Interviewer: The target is a PRC-barrel domain containing protein from Euryarchaeota: MKTSDIIGKKVFDINANEVGKVSYIDFDLMDGVVNSIGISIGLMKKKIEIKPEDIKTVGDTIILNISKDEIL

The starting nanobody, numbered sequentially, is: QVQLVESGGGLVQPGGSLRLSCVASGFTSSIYAMNWFRQAPGKEREFVAGVDVLIDETYYADSVKGRFTVSRDDAKNTVYLQMNSLKPEDTGVYYCKRHDYSRGESLWGQGTQVTVSS

Co-folded model of the target and the binder:
Amino acid sequence: MKTSDIIGKKVFDINANEVGKVSYIDFDLMDGVVNSIGISIGLMKKKIEIKPEDIKTVGDTIILNISKDEIL
Amino acid sequence: QVQLVESGGGLVQPGGSLRLSCVASGFTSSIYAMNWFRQAPGKEREFVAGVDVLIDETYYADSVKGRFTVSRDDAKNTVYLQMNSLKPEDTGVYYCKRHDYSRGESLWGQGTQVTVSS
Repeated sequence: MKTSDIIGKKVFDINANEVGKVSYIDFDLMDGVVNSIGISIGLMKKKIEIKPEDIKTVGDTIILNISKDEIL
Repeated sequence: QVQLVESGGGLVQPGGSLRLSCVASGFTSSIYAMNWFRQAPGKEREFVAGVDVLIDETYYADSVKGRFTVSRDDAKNTVYLQMNSLKPEDTGVYYCKRHDYSRGESLWGQGTQVTVSS
């Protein structure tokens, strides 16, 4: 993984359909874990939260292990 | 079988340094956090520092910023805590915790004692 921040990475569902981009991270410093990840969808300032367990892989992009229909 | 084994603790004088290691074995997930916590006698366990692979970040408690550094060696499945400028307040049992994001589960090591005393 390069030095790029996770903010702004494109997010794709299990079927490789684009969902959106990472907008924010809800990190719990007391427990040292990410609680949720905010995804911005399109240009309309719509945001959804996904759980870390819904993520299949993280690289240049994020691949989910659920479909877009399950989160929208 | 999955395991976390901490090592590197010991007795050190104020101002000294120690390097802790946490070796993980048996894990298959690549999306995880590895954190150091500590517990002093009579106190609750508190977060010290960690690395989060999901967001590619390291985090530090305010009390250790500038003195402690987390690093990792993926080839050895090991996370390190370099502790410099140690103070008596840093005394405690240091625990390694690994959180597997794909399973939503955490595992704790058994701990290693760090004592900072004259």

Designer: Every structure and binding effect here is a computational prediction, with no experimental measurement behind it.

Interviewer: The first candidate gives the binder tyrosine in place of Asn35, valine in place of Ile55, isoleucine in place of Tyr101 and asparagine in place of Ser102. What happens?

Designer: The combination is predicted to be strongly deleterious, with no reliable binding pose. In the parent, Asn35 in CDR1 and Tyr101 in CDR3 hydrogen-bond to the target backbone at Gly32 and Val34, respectively. Losing those bonds may matter, but no mutation is isolated.

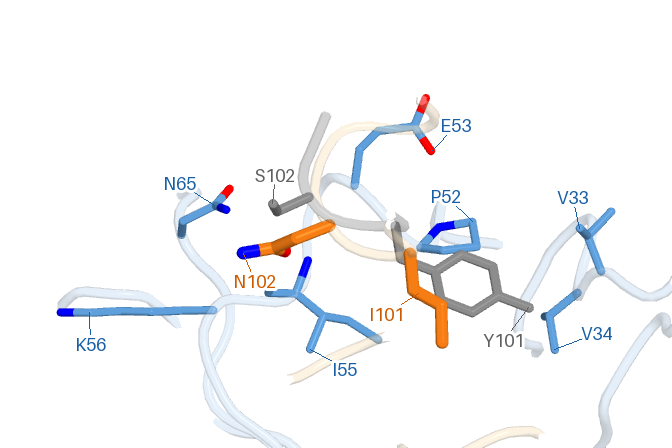
Isoleucine 101 and asparagine 102 overlaid on the parent pose near target Val34 and Glu53, with old side chains gray, new ones orange and target residues blue. The close-ups each come from a single predicted structure, whose polar contacts are dashed; the text follows the consensus of the predictions, so the two can differ.

Interviewer: What about isoleucine in place of Asp52, methionine in place of Ile55, histidine in place of Lys97 and isoleucine in place of Tyr101?

Designer: These are predicted to be highly deleterious, and the pose is uncertain. The parent's Ile55, in CDR2, nestles against target Ile6, Ile25 and Val34, while Lys97 hydrogen-bonds to target Asp31's backbone. Which change matters is unclear.

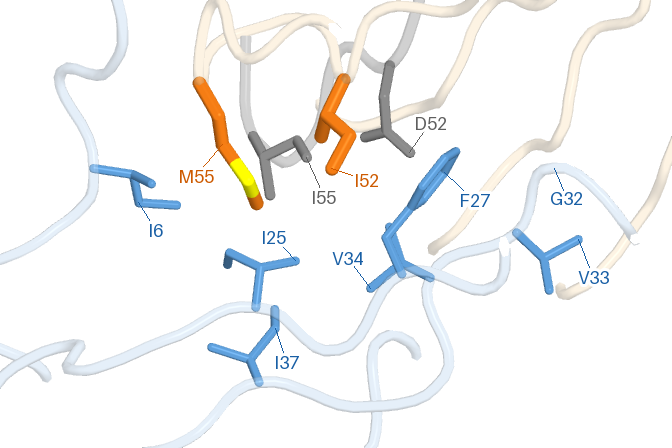
Methionine 55 and isoleucine 52 near target Ile25 and Phe27.

Interviewer: And leucine in place of Glu57, with arginine in place of Ser102?

Designer: That pair is predicted to be roughly neutral, so the parent stays. Both positions start with only glancing contacts. Leucine reaches target Thr3 and arginine hydrogen-bonds to target Ile55's backbone, but binder Tyr59 loses target Leu29, perhaps offsetting the gains.

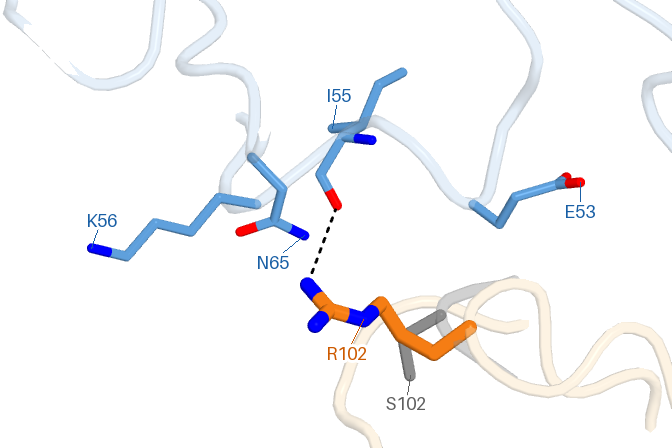
Arginine 102 near target Glu53 and Ile55.

Interviewer: Next comes leucine in place of Ala33 and methionine in place of Tyr101.

Designer: They are predicted to be severely deleterious, leaving no dependable pose. Tyr101 lies against target Val33, Val34 and Pro52, and methionine lacks its ring and hydroxyl. Alternatively, leucine might crowd target Gly32, which Ala33 only grazes.

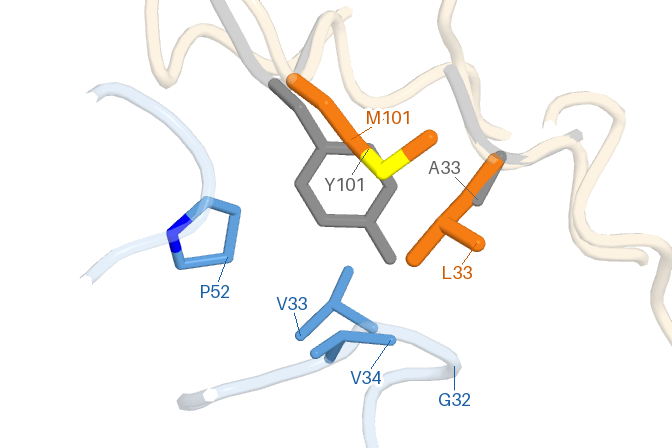
Methionine 101 and leucine 33 overlaid near target Gly32 and Val34.

Interviewer: How about threonine in place of Ala33, leucine in place of Asn35, glutamate in place of Ile55 and phenylalanine in place of Tyr59?

Designer: This set is predicted to be very deleterious, with no convincing complex. Glutamate would bring charge into the hydrophobic patch around target Ile6 and Ile25, and leucine cannot reproduce Asn35's hydrogen bond. Either could contribute.

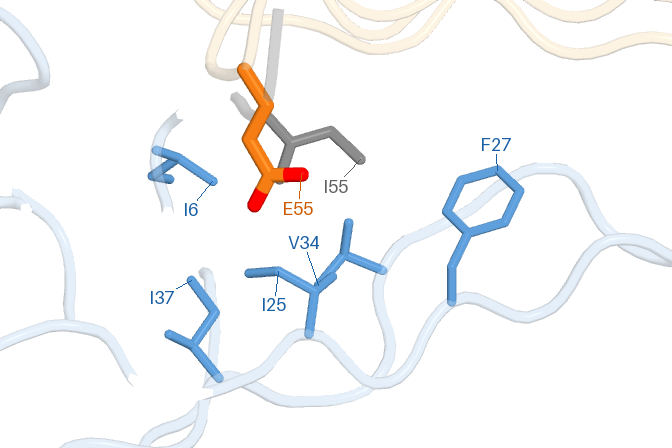
Glutamate 55 overlaid near target Ile6, Ile25 and Val34.

Interviewer: What follows from aspartate in place of Asn35 and glycine in place of Leu54?

Designer: The effect is predicted to be strongly deleterious, and the pose is unresolved. Glycine removes a side chain touching target Val34, Ile37, Pro52 and Ile55. Aspartate, meanwhile, lacks asparagine's hydrogen-bond donor.

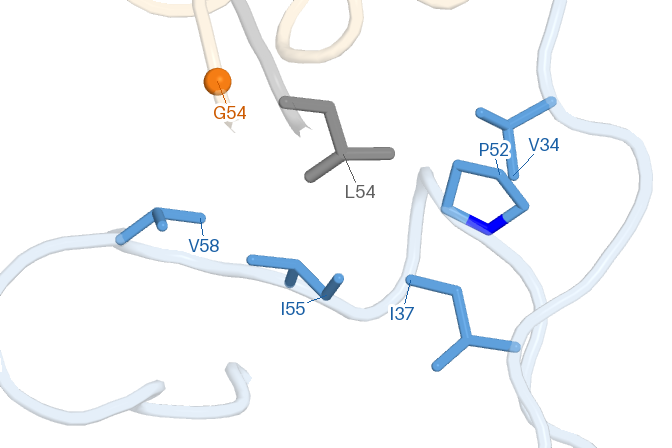
Glycine 54 overlaid near target Ile37, Pro52 and Ile55.

Interviewer: Take valine in place of Ile31, glutamine in place of Leu54, alanine in place of Ile55 and leucine in place of Tyr101.

Designer: Together they are predicted to be highly deleterious, without a trustworthy pose. The parent's Ile31 touches target Ile55 and Thr57. Shrinking it and binder Ile55, making position 54 polar and removing the tyrosine ring plausibly strips away too much hydrophobic contact.

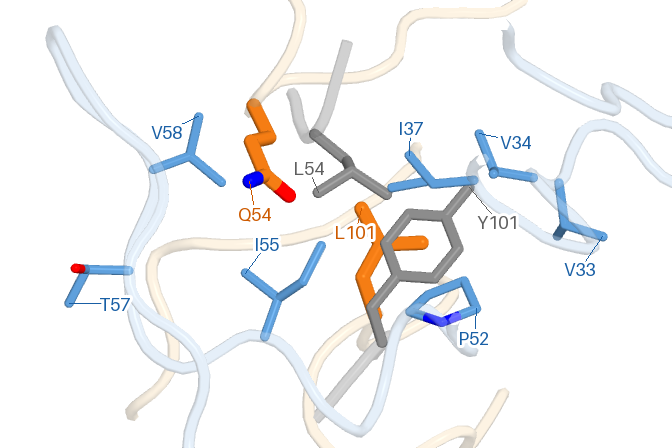
Leucine 101 and glutamine 54 overlaid near target Val34 and Pro52.

Interviewer: And glutamine in place of Asp56, valine in place of Glu57, asparagine in place of Tyr59 and phenylalanine in place of His99?

Designer: This candidate is predicted to be severely deleterious, with its placement uncertain. Asp56 and Glu57 only skim the target's N-terminal region. Tyr59 meets target Phe27 and Leu29, and His99 meets target Val33, so those mutations seem likelier causes.

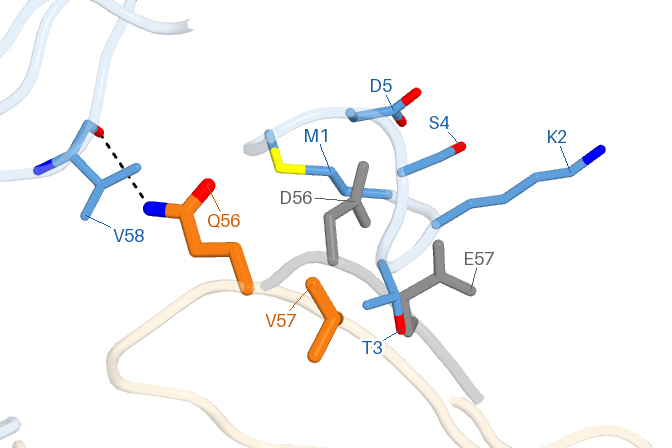
Valine 57 and glutamine 56 near target Lys2, Ser4 and Asp5.

Interviewer: Now valine in place of Ile31, phenylalanine in place of Asp52, methionine in place of Ile55 and leucine in place of Glu57?

Designer: These are predicted to be beneficial, and the candidate becomes the parent. The pose shifts. Val31 now meets target Pro52, and position 52 trades target Phe27 for Val34 and Pro52. Met55 touches target Ile6 and Val58, while Leu57 reaches target Lys2, Thr3 and Ile25.

Binder Leu54 loses target Val34, Ile37 and Pro52, but framework Phe47 gains target Phe27, and Asp56 forms a backbone hydrogen bond with target Met1. Replacing acidic side chains with hydrophobic ones probably suits this oily surface, though the credit belongs to the set.

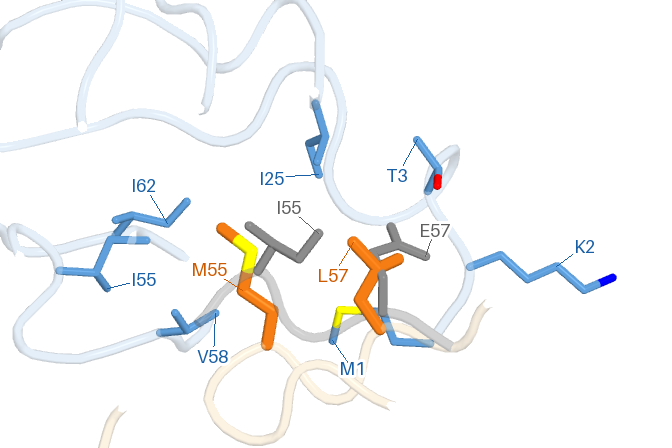
Methionine 55 and leucine 57 near target Thr3, Ile25 and Val58, with the old binder overlaid on the new pose.

Interviewer: From that parent, what about asparagine in place of Phe52 and tryptophan in place of Lys97?

Designer: The pair is predicted to be strongly deleterious, and no credible pose emerges. Asparagine gives up the ring against target Val34 and Pro52, while tryptophan may be too bulky beside target Asp31.

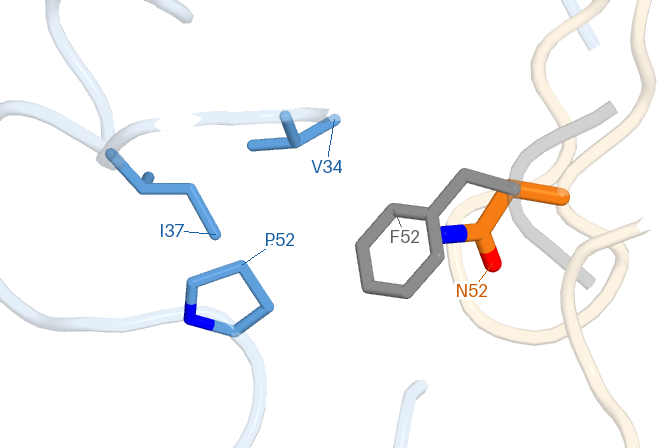
Asparagine 52 overlaid near target Val34 and Pro52.

Interviewer: What does isoleucine in place of Leu54 do alone?

Designer: It is predicted to be beneficial and is carried forward. Like leucine, it contacts target Ile55 and Val58, but binder Phe52 now also reaches target Ile55. Branching nearer the backbone may let the loop fit more snugly.

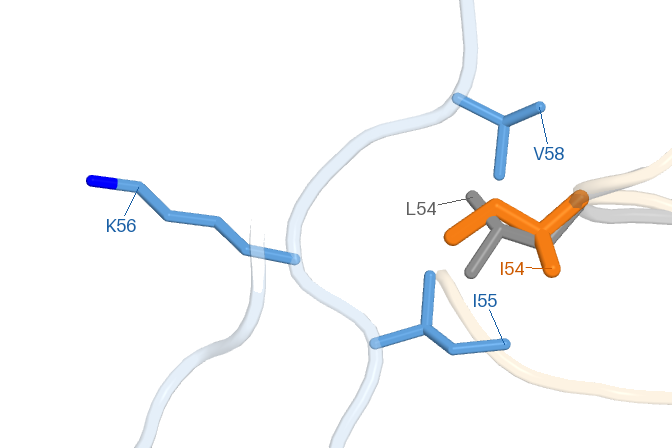
Isoleucine 54 beside target Ile55 and Val58.

Interviewer: And glutamate in place of Leu57?

Designer: That reversion is predicted to be deleterious, so leucine stays. Glutamate hydrogen-bonds to target Ser4 and touches Ile6 and Ile25, but loses Lys2 and Thr3. The new bond apparently does not repay placing a charge against hydrophobic side chains.

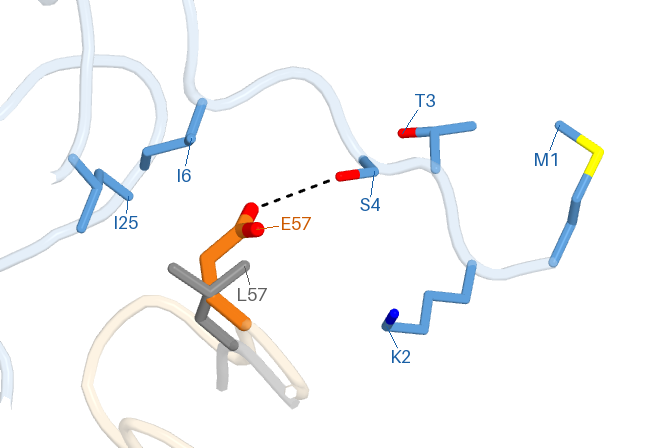
Glutamate 57 near target Ser4, Ile6 and Ile25.

Interviewer: Consider aspartate in place of Asn35, serine in place of Asp56, isoleucine in place of Lys97 and threonine in place of Ser102.

Designer: The result is predicted to be very deleterious, with no firm pose. Asp56 and Ser102 make only light contact, so I suspect the changes at Asn35 and Lys97, which hydrogen-bond to the backbone of target Gly32 and Asp31.

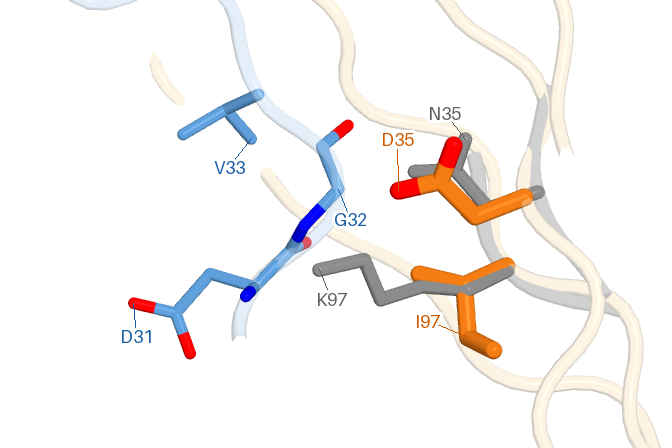
Aspartate 35 and isoleucine 97 overlaid near target Asp31 and Gly32.

Interviewer: What about glycine in place of Ala33, tryptophan in place of Asp56, glutamate in place of Tyr59 and glutamate in place of Tyr101?

Designer: These are predicted to be severely deleterious, and the complex cannot be placed reliably. Charges replace the rings that cover target Phe27 and the Val33, Val34 and Pro52 patch, which is probably a poor match.

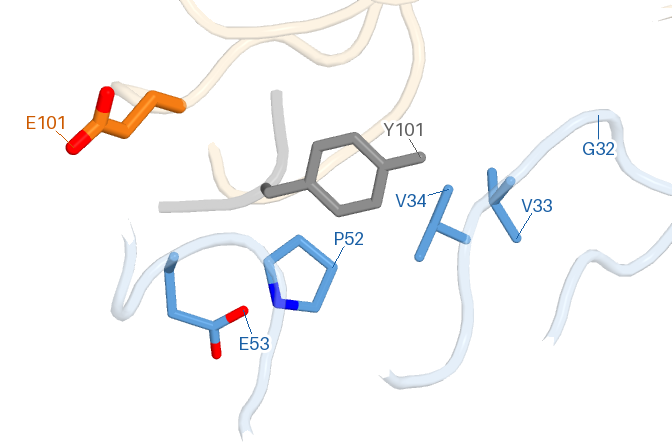
Glutamate 101 overlaid near target Val33, Val34 and Pro52.

Interviewer: And glutamine in place of Ala33, with histidine in place of Lys97?

Designer: This pair is predicted to be beneficial, giving a new parent. Glutamine rests against target Gly32, which alanine only brushed. Histidine gives up lysine's hydrogen bond to target Asp31, so that bond appears dispensable here. Elsewhere, Asp56 gains a hydrogen bond to target Met1's backbone, and Leu57 reaches target Ile6. Fuller packing may explain the gain, but neither mutation is isolated.

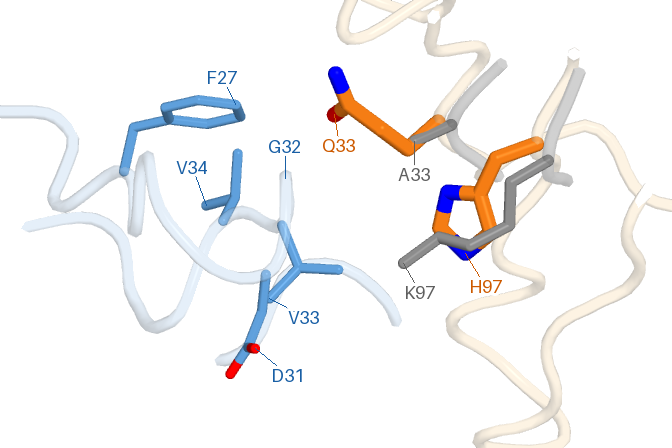
Glutamine 33 and histidine 97 near target Asp31 and Gly32.

Interviewer: How does tyrosine in place of Val31 fare, with valine in place of Ile54?

Designer: The combination is predicted to be strongly deleterious. Tyrosine swaps target Pro52 for Glu53 and hydrogen-bonds to target Asn65 and the Ile55 backbone. Valine, however, only skims target Ile55 and Val58. Binder Phe52 loses target Ile55, and the recent gains at Asp56 and Leu57 disappear. Despite some new contacts, CDR2 packing seems to loosen.

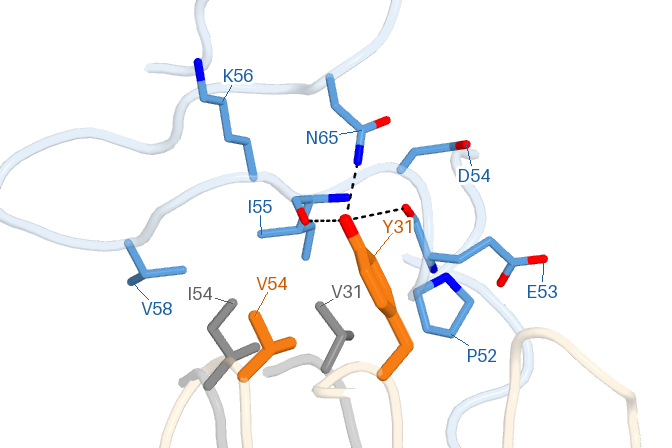
Tyrosine 31 and valine 54 near target Glu53, Ile55 and Asn65.

Interviewer: Which design is best overall?

Designer: The parent carrying Val31, Gln33, Phe52, Ile54, Met55, Leu57 and His97. It has a confidently modelled interface and is predicted to be far better than the start: QVQLVESGGGLVQPGGSLRLSCVASGFTSSVYQMNWFRQAPGKEREFVAGVFVIMDLTYYADSVKGRFTVSRDDAKNTVYLQMNSLKPEDTGVYYCHRHDYSRGESLWGQGTQVTVSS

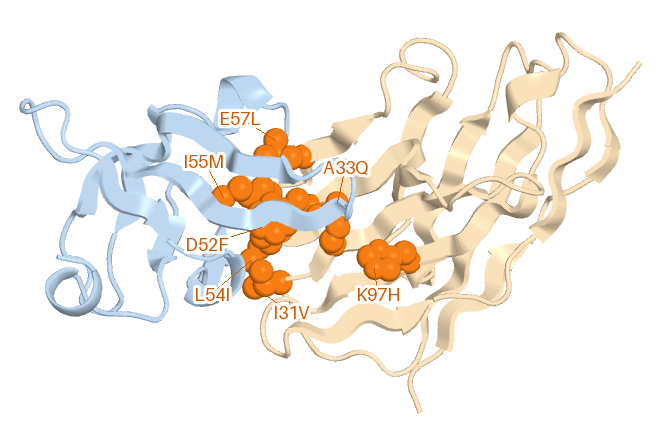
The final complex, with the target pale blue, the binder pale orange and mutated side chains as orange spheres.

Interviewer: What does this target want from a binder?

Designer: The predictions favor a hydrophobic CDR2: an aromatic ring at 52 against target Val34, Pro52 and Ile55, isoleucine at 54 against target Ile55 and Val58, and methionine at 55 and leucine at 57 over target Ile6 and Ile25. Only the preferences at 54 and 57 rest on single mutations.

They also favor keeping Asn35 and Tyr101 for their hydrogen bonds to the target backbone. Every candidate replacing either loses its reliable pose, though always alongside other mutations. Framework Phe37 and Phe47, with Gln33, Tyr59 and His99, cover the target stretch from Phe27 to Val33.

The models argue against putting charge on the hydrophobic patches, shrinking position 54, or trading close packing for extra hydrogen bonds.